Scientist: What surface does this nanobody cover on its target, the DUF1871 domain-containing protein from Bacillales?

The target sequence is: MRKELQTNLQFVDVLNEWDPFHLKNGDYDTEIADTIQAVHELNDPSKLAKRIQAIYEFSFEKIIPMNSCLKVAEELLMIKENESCSL

The starting nanobody is: QVQLVETGGGLVQAGGSLRLSCAASGNISSFNRMGWYRQAPGKQRELVAAITDDGFPEYADSVQGRFTISRDNAKNAVYLQMNSLTPEDTAVYFCNARRVISYESGESIDYWGQGTQVTVSS

A model of the two together, with the target as the first chain:
Amino acid sequence: MRKELQTNLQFVDVLNEWDPFHLKNGDYDTEIADTIQAVHELNDPSKLAKRIQAIYEFSFEKIIPMNSCLKVAEELLMIKENESCSL
Amino acid sequence: QVQLVETGGGLVQAGGSLRLSCAASGNISSFNRMGWYRQAPGKQRELVAAITDDGFPEYADSVQGRFTISRDNAKNAVYLQMNSLTPEDTAVYFCNARRVISYESGESIDYWGQGTQVTVSS
Repeated sequence: MRKELQTNLQFVDVLNEWDPFHLKNGDYDTEIADTIQAVHELNDPSKLAKRIQAIYEFSFEKIIPMNSCLKVAEELLMIKENESCSL
Repeated sequence: QVQLVETGGGLVQAGGSLRLSCAASGNISSFNRMGWYRQAPGKQRELVAAITDDGFPEYADSVQGRFTISRDNAKNAVYLQMNSLTPEDTAVYFCNARRVISYESGESIDYWGQGTQVTVSS
């Protein structure tokens, strides 16, 4: 209940600080929402990284390097795992 | 070196359906993404649907729920099933394949088909 809201806020914090195309103004609101949905659907870092790359590529016609997508995917999945193992 | 050939275009009445096919001369499992773009007369080309090498599809808002992209690696082909067509779907539809050649930069190569005309009459 309150924990799910906390976790989603942590995902938003991570993704708001991530500016893979150096756009400066957080024009990623739709992509962040789609990425958060993907974090809830996927547990494998490689699959999540590919999904993140695809989400941003579709919107921007630009490809985030996979090592960057993997890094953020692993961070998001660590937050998700802390939810299930909290306390 | 890679050739993409679209088929399945044509004339259809509004509310009808068409299935586009894109056959590739190379192994499509080597492309990170394949997709369909369309260009209506006097308009910019727009991305309609894309599918990743592991099968994740995405759609433009204007076609969500009506179009379905799929790939068949064994047949080396990508398909676009188009349902509930409207005259606004009238365009030349292009198959695209994208291969990422640098993980560090995201640099990629795009391959394009010659396009197939879809015309939706009222």

Colleague: It covers one face of a helix, the following loop and the start of the next helix. The structures and binding effects here are all model predictions, so experiments might show something different. Numbering runs sequentially along each chain, with no antibody scheme.

The target offers basic Lys50 and Arg51, a hydrophobic stretch of Ala54, Ile55 and Phe58, and acidic Glu57 and Glu61, followed by Ile63, Pro65, Met66 and Asn67. The binder's CDR2 lies along the helix, CDR1 meets the acidic pair, and CDR3 reaches from that pair to the far end.

Scientist: With the starting design as the reference, what does Y59W+E104K do?

Colleague: Predicted binding is greatly reduced. In the reference, the binder's Tyr59 in CDR2 only grazes target Phe58, while Glu104 in CDR3 hydrogen-bonds to target Asn67. The mutant has no reliable placement on the target, so its contacts are unknown. The bulkier ring, the charge reversal or both could be responsible.

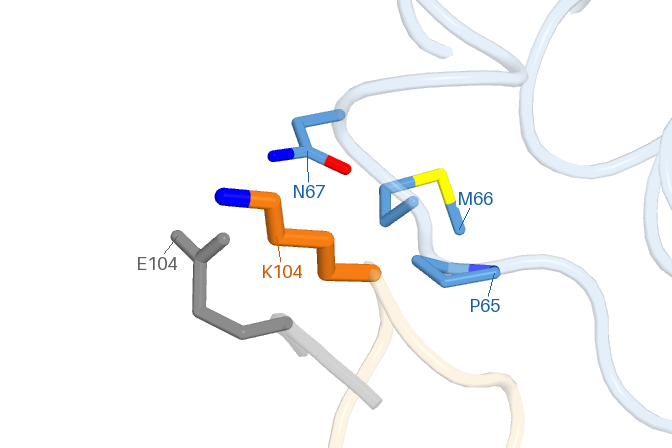
E104K laid onto the earlier pose, with the old side chain gray, the new one orange, and target Pro65, Met66 and Asn67 blue. These views use one predicted model apiece and draw its polar contacts as dashes; a bond that most other predictions lack is treated as absent in the text.

Scientist: And E104N alone?

Colleague: Predicted affinity decreases. The hydrogen bond to target Asn67 is lost, and the binder's Asn104 merely brushes target Pro65 and Asn67. Asparagine can form hydrogen bonds, but its neutral amide seems a poor substitute for a carboxylate here.

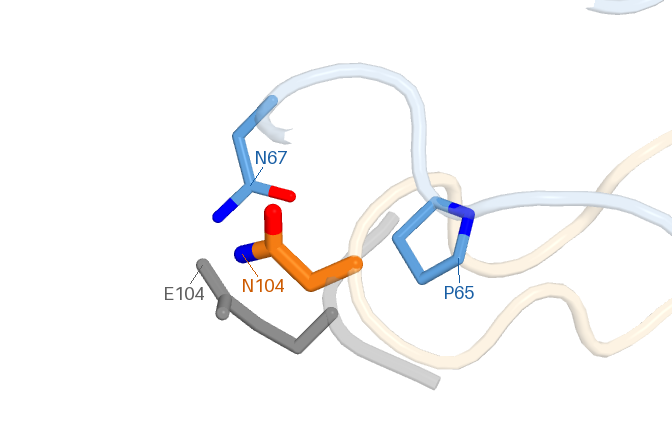
E104N beside target Pro65 and Asn67.

Scientist: What about R98K, also in CDR3?

Colleague: It is far inferior by the score. The binder's Arg98 forms salt bridges with target Glu57 and Glu61 and rests against Ile63, whereas the lysine design has no dependable binding mode. Lysine keeps the positive charge, which suggests that arginine's reach and broad, flat guanidinium group matter for spanning the acidic pair.

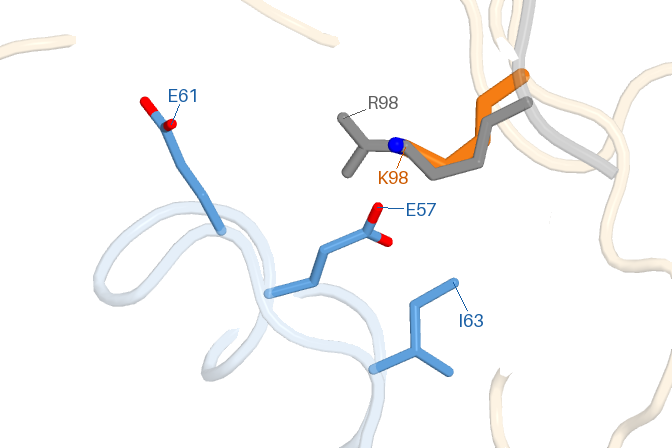
R98K with target Glu57, Glu61 and Ile63.

Scientist: How does E58W in CDR2 fare?

Colleague: Predicted affinity decreases sharply. The binder's Glu58 lies against target Phe58, and with tryptophan the complex becomes uncertain. An aromatic partner for phenylalanine sounds attractive, but glutamate can already pack through its methylene groups, and an indole may be too large for the space.

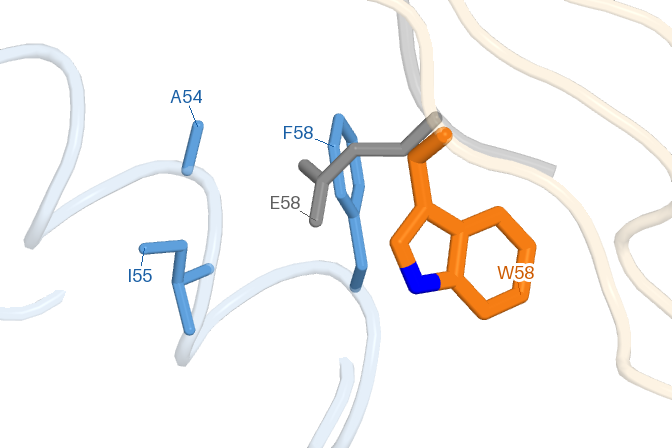
E58W near target Ala54, Ile55 and Phe58.

Scientist: What happens with T52L+G106R?

Colleague: Predicted binding is strongly reduced. The binder's Thr52 in CDR2 has only glancing contact with target Ala54, as does Gly106 in CDR3 with target Ile63 and Pro65. The new side chains cannot be placed with confidence. Light contact need not mean spare room, and either larger residue might crowd the interface, but their effects cannot be separated.

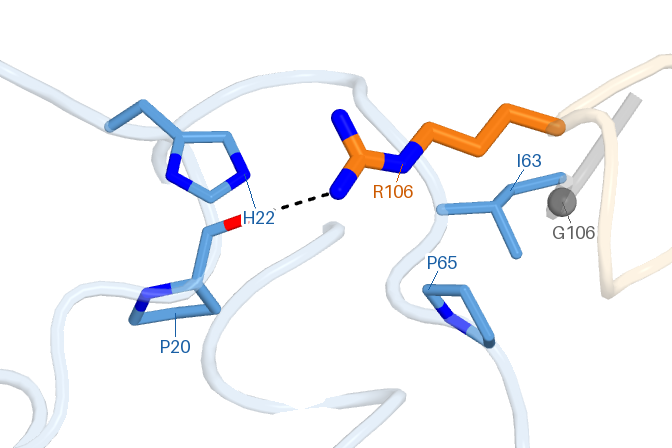
G106R with target Pro20, His22, Ile63 and Pro65.

Scientist: And D53W in CDR2?

Colleague: That design is far inferior by the score. The binder's Asp53 makes a salt bridge with target Lys50, and no trustworthy pose emerges with tryptophan. Losing the charge pair is a plausible cause, though added bulk may contribute.

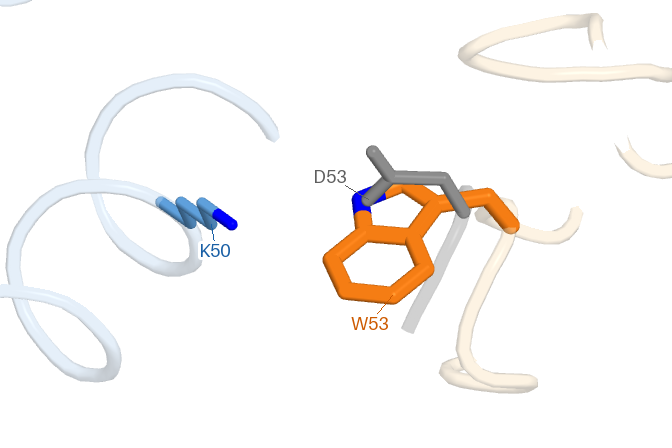
D53W beside target Lys50.

Scientist: What does R33I do in CDR1?

Colleague: Predicted affinity decreases steeply. The binder's Arg33 lies along target Glu57 and forms salt bridges with both Glu57 and Glu61. The mutant's contacts are unresolved, but a short, branched hydrocarbon cannot pair with those carboxylates and probably leaves their charge poorly compensated.

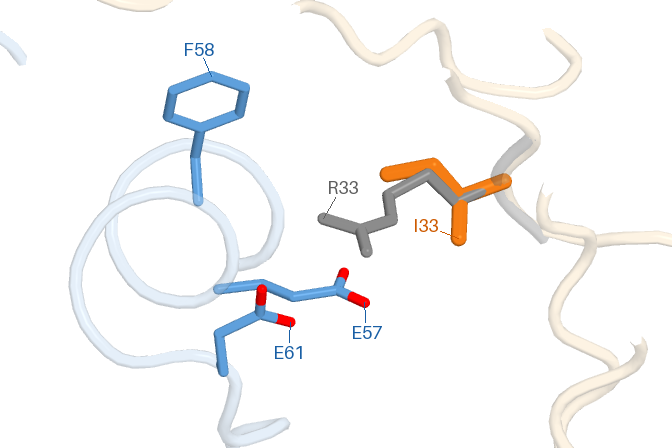
R33I laid onto the earlier pose, with target Glu57, Phe58 and Glu61.

Scientist: How about Y59H?

Colleague: Predicted binding is improved, and this design becomes the reference. The binder's His59 grazes target Phe58 just as tyrosine does, so the contacts do not explain why the smaller ring helps.

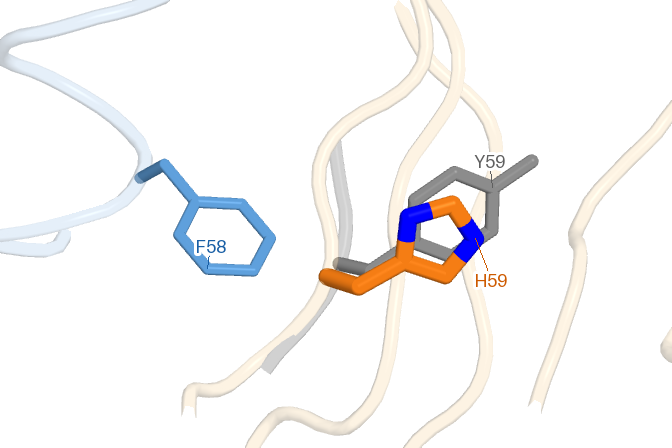
Y59H beside target Phe58.

Scientist: With Y59H carried forward, what does D54S do?

Colleague: Predicted binding is greatly reduced. The binder's Asp54 in CDR2 only just reaches target Lys50, yet the serine design has no convincing placement. So slight a contact hardly accounts for the loss. One possibility is that the negative charge helps attract that lysine, since electrostatic attraction needs no close packing.

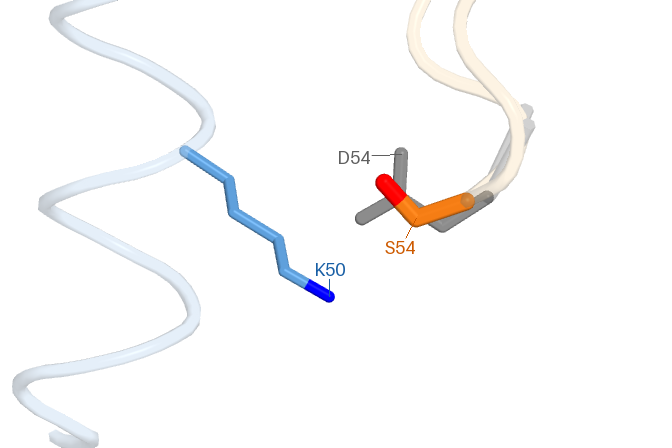
D54S near target Lys50.

Scientist: And R33Q+E58R?

Colleague: It is much inferior to the reference by the score. Glutamine cannot reproduce the salt bridges from the binder's Arg33 to target Glu57 and Glu61, while E58R reverses the charge of the side chain lying against target Phe58. The resulting arrangement is uncertain. Either mutation could be costly, given the earlier losses at both positions.

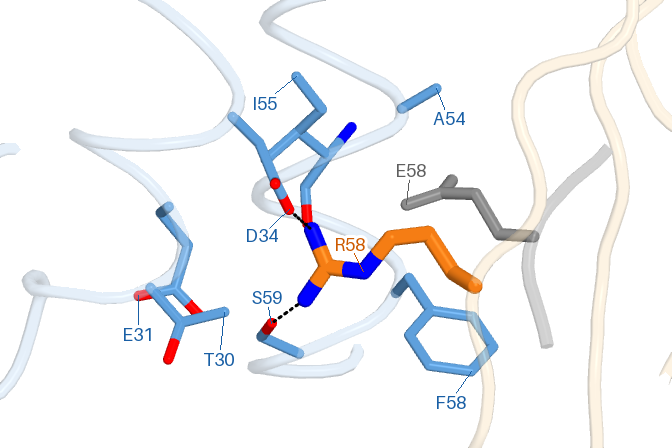
E58R with nearby target residues, including Glu31, Asp34, Ile55 and Phe58.

Scientist: What comes of Y103M in CDR3?

Colleague: Predicted binding is essentially unchanged, so the reference keeps Tyr103. Both tyrosine and methionine pack against target Met66 and make a backbone-to-backbone hydrogen bond with it. That bond uses no side-chain atoms, which may explain why the aromatic ring is dispensable.

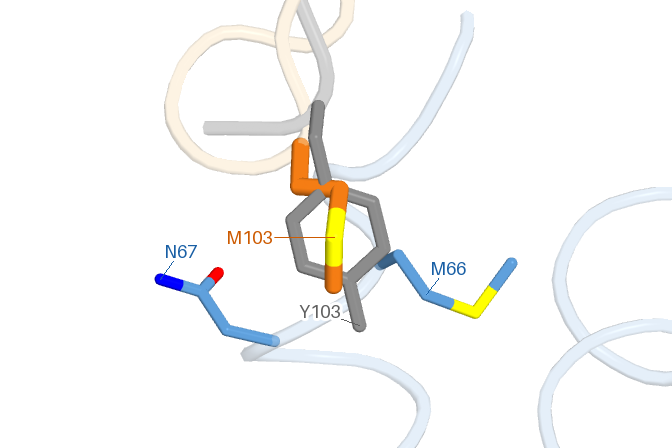
Y103M with target Met66 and Asn67.

Scientist: What about F56M in CDR2?

Colleague: Predicted affinity decreases greatly. In the reference, the binder's Phe56 sits against target Arg51, Ala54 and Ile55, while the methionine design cannot be docked reliably. A flexible chain probably covers this helix face less well than a rigid, flat ring.

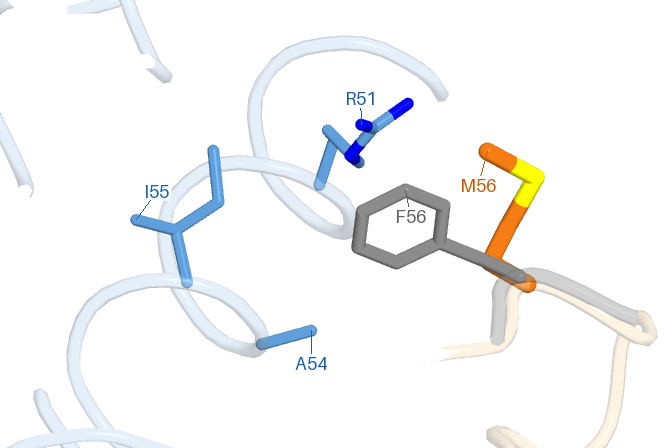
F56M against target Arg51, Ala54 and Ile55.

Scientist: And F56L?

Colleague: Predicted binding is again strongly reduced. The ring's packing against target Arg51, Ala54 and Ile55 gives way to an uncertain pose. Leucine and methionine are both hydrophobic, so together they suggest that this patch needs phenylalanine's shape and area as well as its nonpolar character.

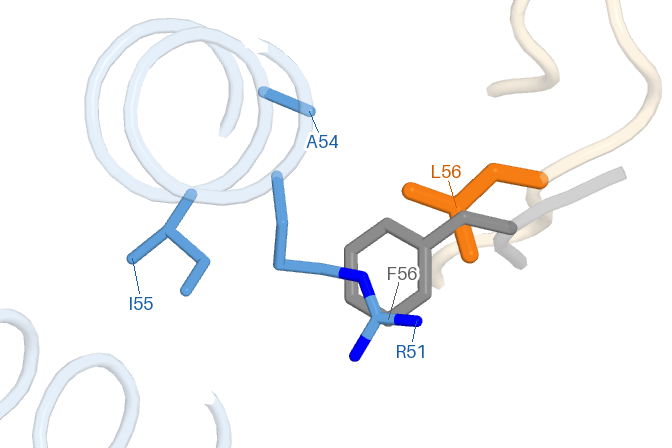
F56L against target Arg51, Ala54 and Ile55.

Scientist: How does R98T compare with the reference?

Colleague: It is far inferior by the score. Threonine is short and neutral, unable to replace the salt bridges from the binder's Arg98 to target Glu57 and Glu61, and no clear binding mode remains. Taken with the lysine result, this points to a need for both charge and geometry.

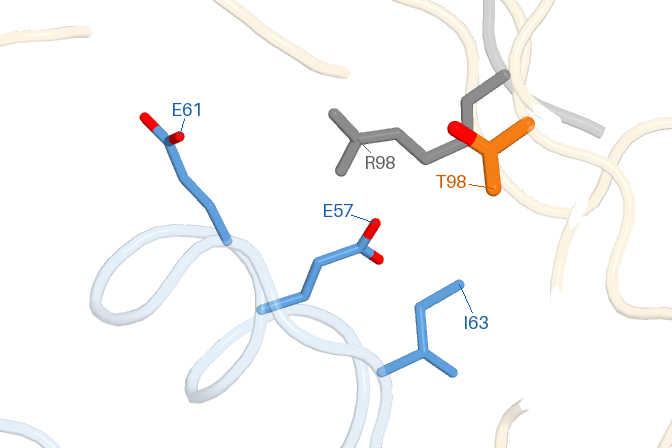
R98T with target Glu57, Glu61 and Ile63.

Scientist: What does Y103D+E104D do?

Colleague: Predicted affinity increases, and both mutations join Y59H in the reference. The binder's Asp103 keeps the packing and backbone hydrogen bond with target Met66 and adds a backbone-to-backbone bond with Asn67. In the Y59H design, the binder's Glu104 only skims target Pro65 and Asn67, whereas Asp104 hydrogen-bonds to Asn67. The binder's Arg98 also regains the packing against target Ile63 seen at the start.

The shorter side chains may let CDR3 settle more closely while keeping a carboxylate at position 104. Neither mutation appears alone, so the gain belongs to the pair.

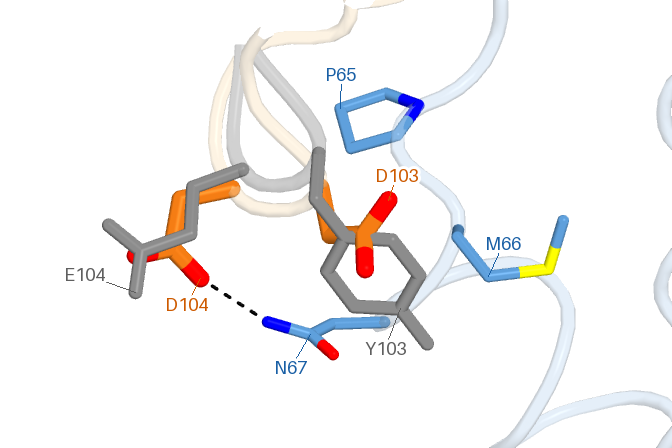
Y103D+E104D with target Pro65, Met66 and Asn67.

Scientist: And V100H in CDR3?

Colleague: Predicted binding is improved, making this the new reference. The binder's Val100 simply rests against target Ile63. His100 keeps that contact, packs against target Gln53, and hydrogen-bonds to Gln53 and Glu57. The imidazole offers both a packing surface and polar nitrogens, which apparently outweighs the accompanying loss of packing between the binder's Arg98 and target Ile63.

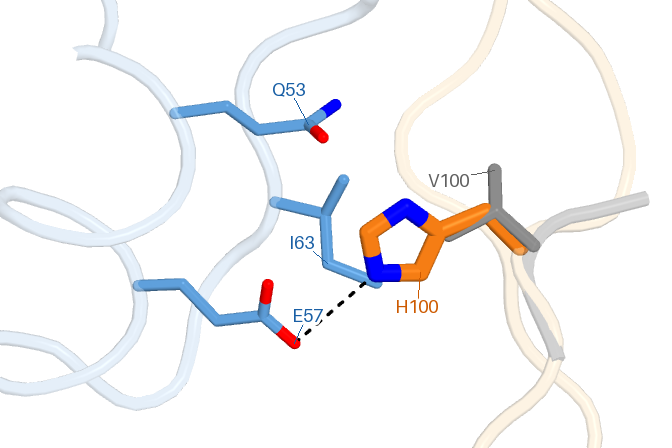
V100H with target Gln53, Glu57 and Ile63.

Scientist: Which design is best overall?

Colleague: The one carrying Y59H+V100H+Y103D+E104D. It is far superior to the start by the score, and its interface is predicted with confidence.

Its sequence is: QVQLVETGGGLVQAGGSLRLSCAASGNISSFNRMGWYRQAPGKQRELVAAITDDGFPEHADSVQGRFTISRDNAKNAVYLQMNSLTPEDTAVYFCNARRHISDDSGESIDYWGQGTQVTVSS

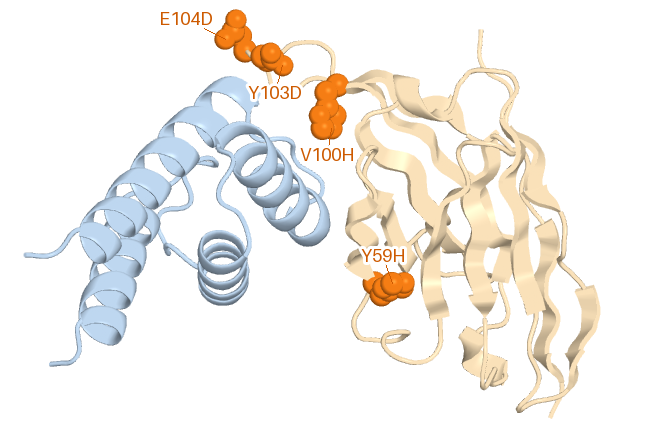
The whole final complex, with the target pale blue, the binder pale orange and the side chains of Y59H+V100H+Y103D+E104D as orange spheres.

Scientist: So what does this target want from a binder?

Colleague: The predictions favor arginines at binder positions 33 and 98, both paired with target Glu57 and Glu61. Along the helix, they favor the binder's Phe56 over target Arg51, Ala54 and Ile55, its acidic Asp53 and Asp54 beside target Lys50, and its Glu58 against target Phe58. The binder's Leu47 and Ala50 also pack against that phenylalanine, and its Tyr37 hydrogen-bonds to target Glu61, though no mutation probes these three.

Around that core, predicted binding benefits from polar contacts in CDR3: histidine at 100 reaching target Gln53 and Glu57, and aspartates at 103 and 104, taken together, beside target Met66 and Asn67. Binder position 103 appears tolerant, perhaps because it bonds through its backbone. Histidine is also favored at binder position 59, for reasons the contacts leave open.

The predictions argue against replacing the binder's arginines, even with lysine at 98, exchanging Phe56 for a nonaromatic hydrophobe, putting tryptophan at 53 or 58, or giving up the carboxylate at 54 or 104.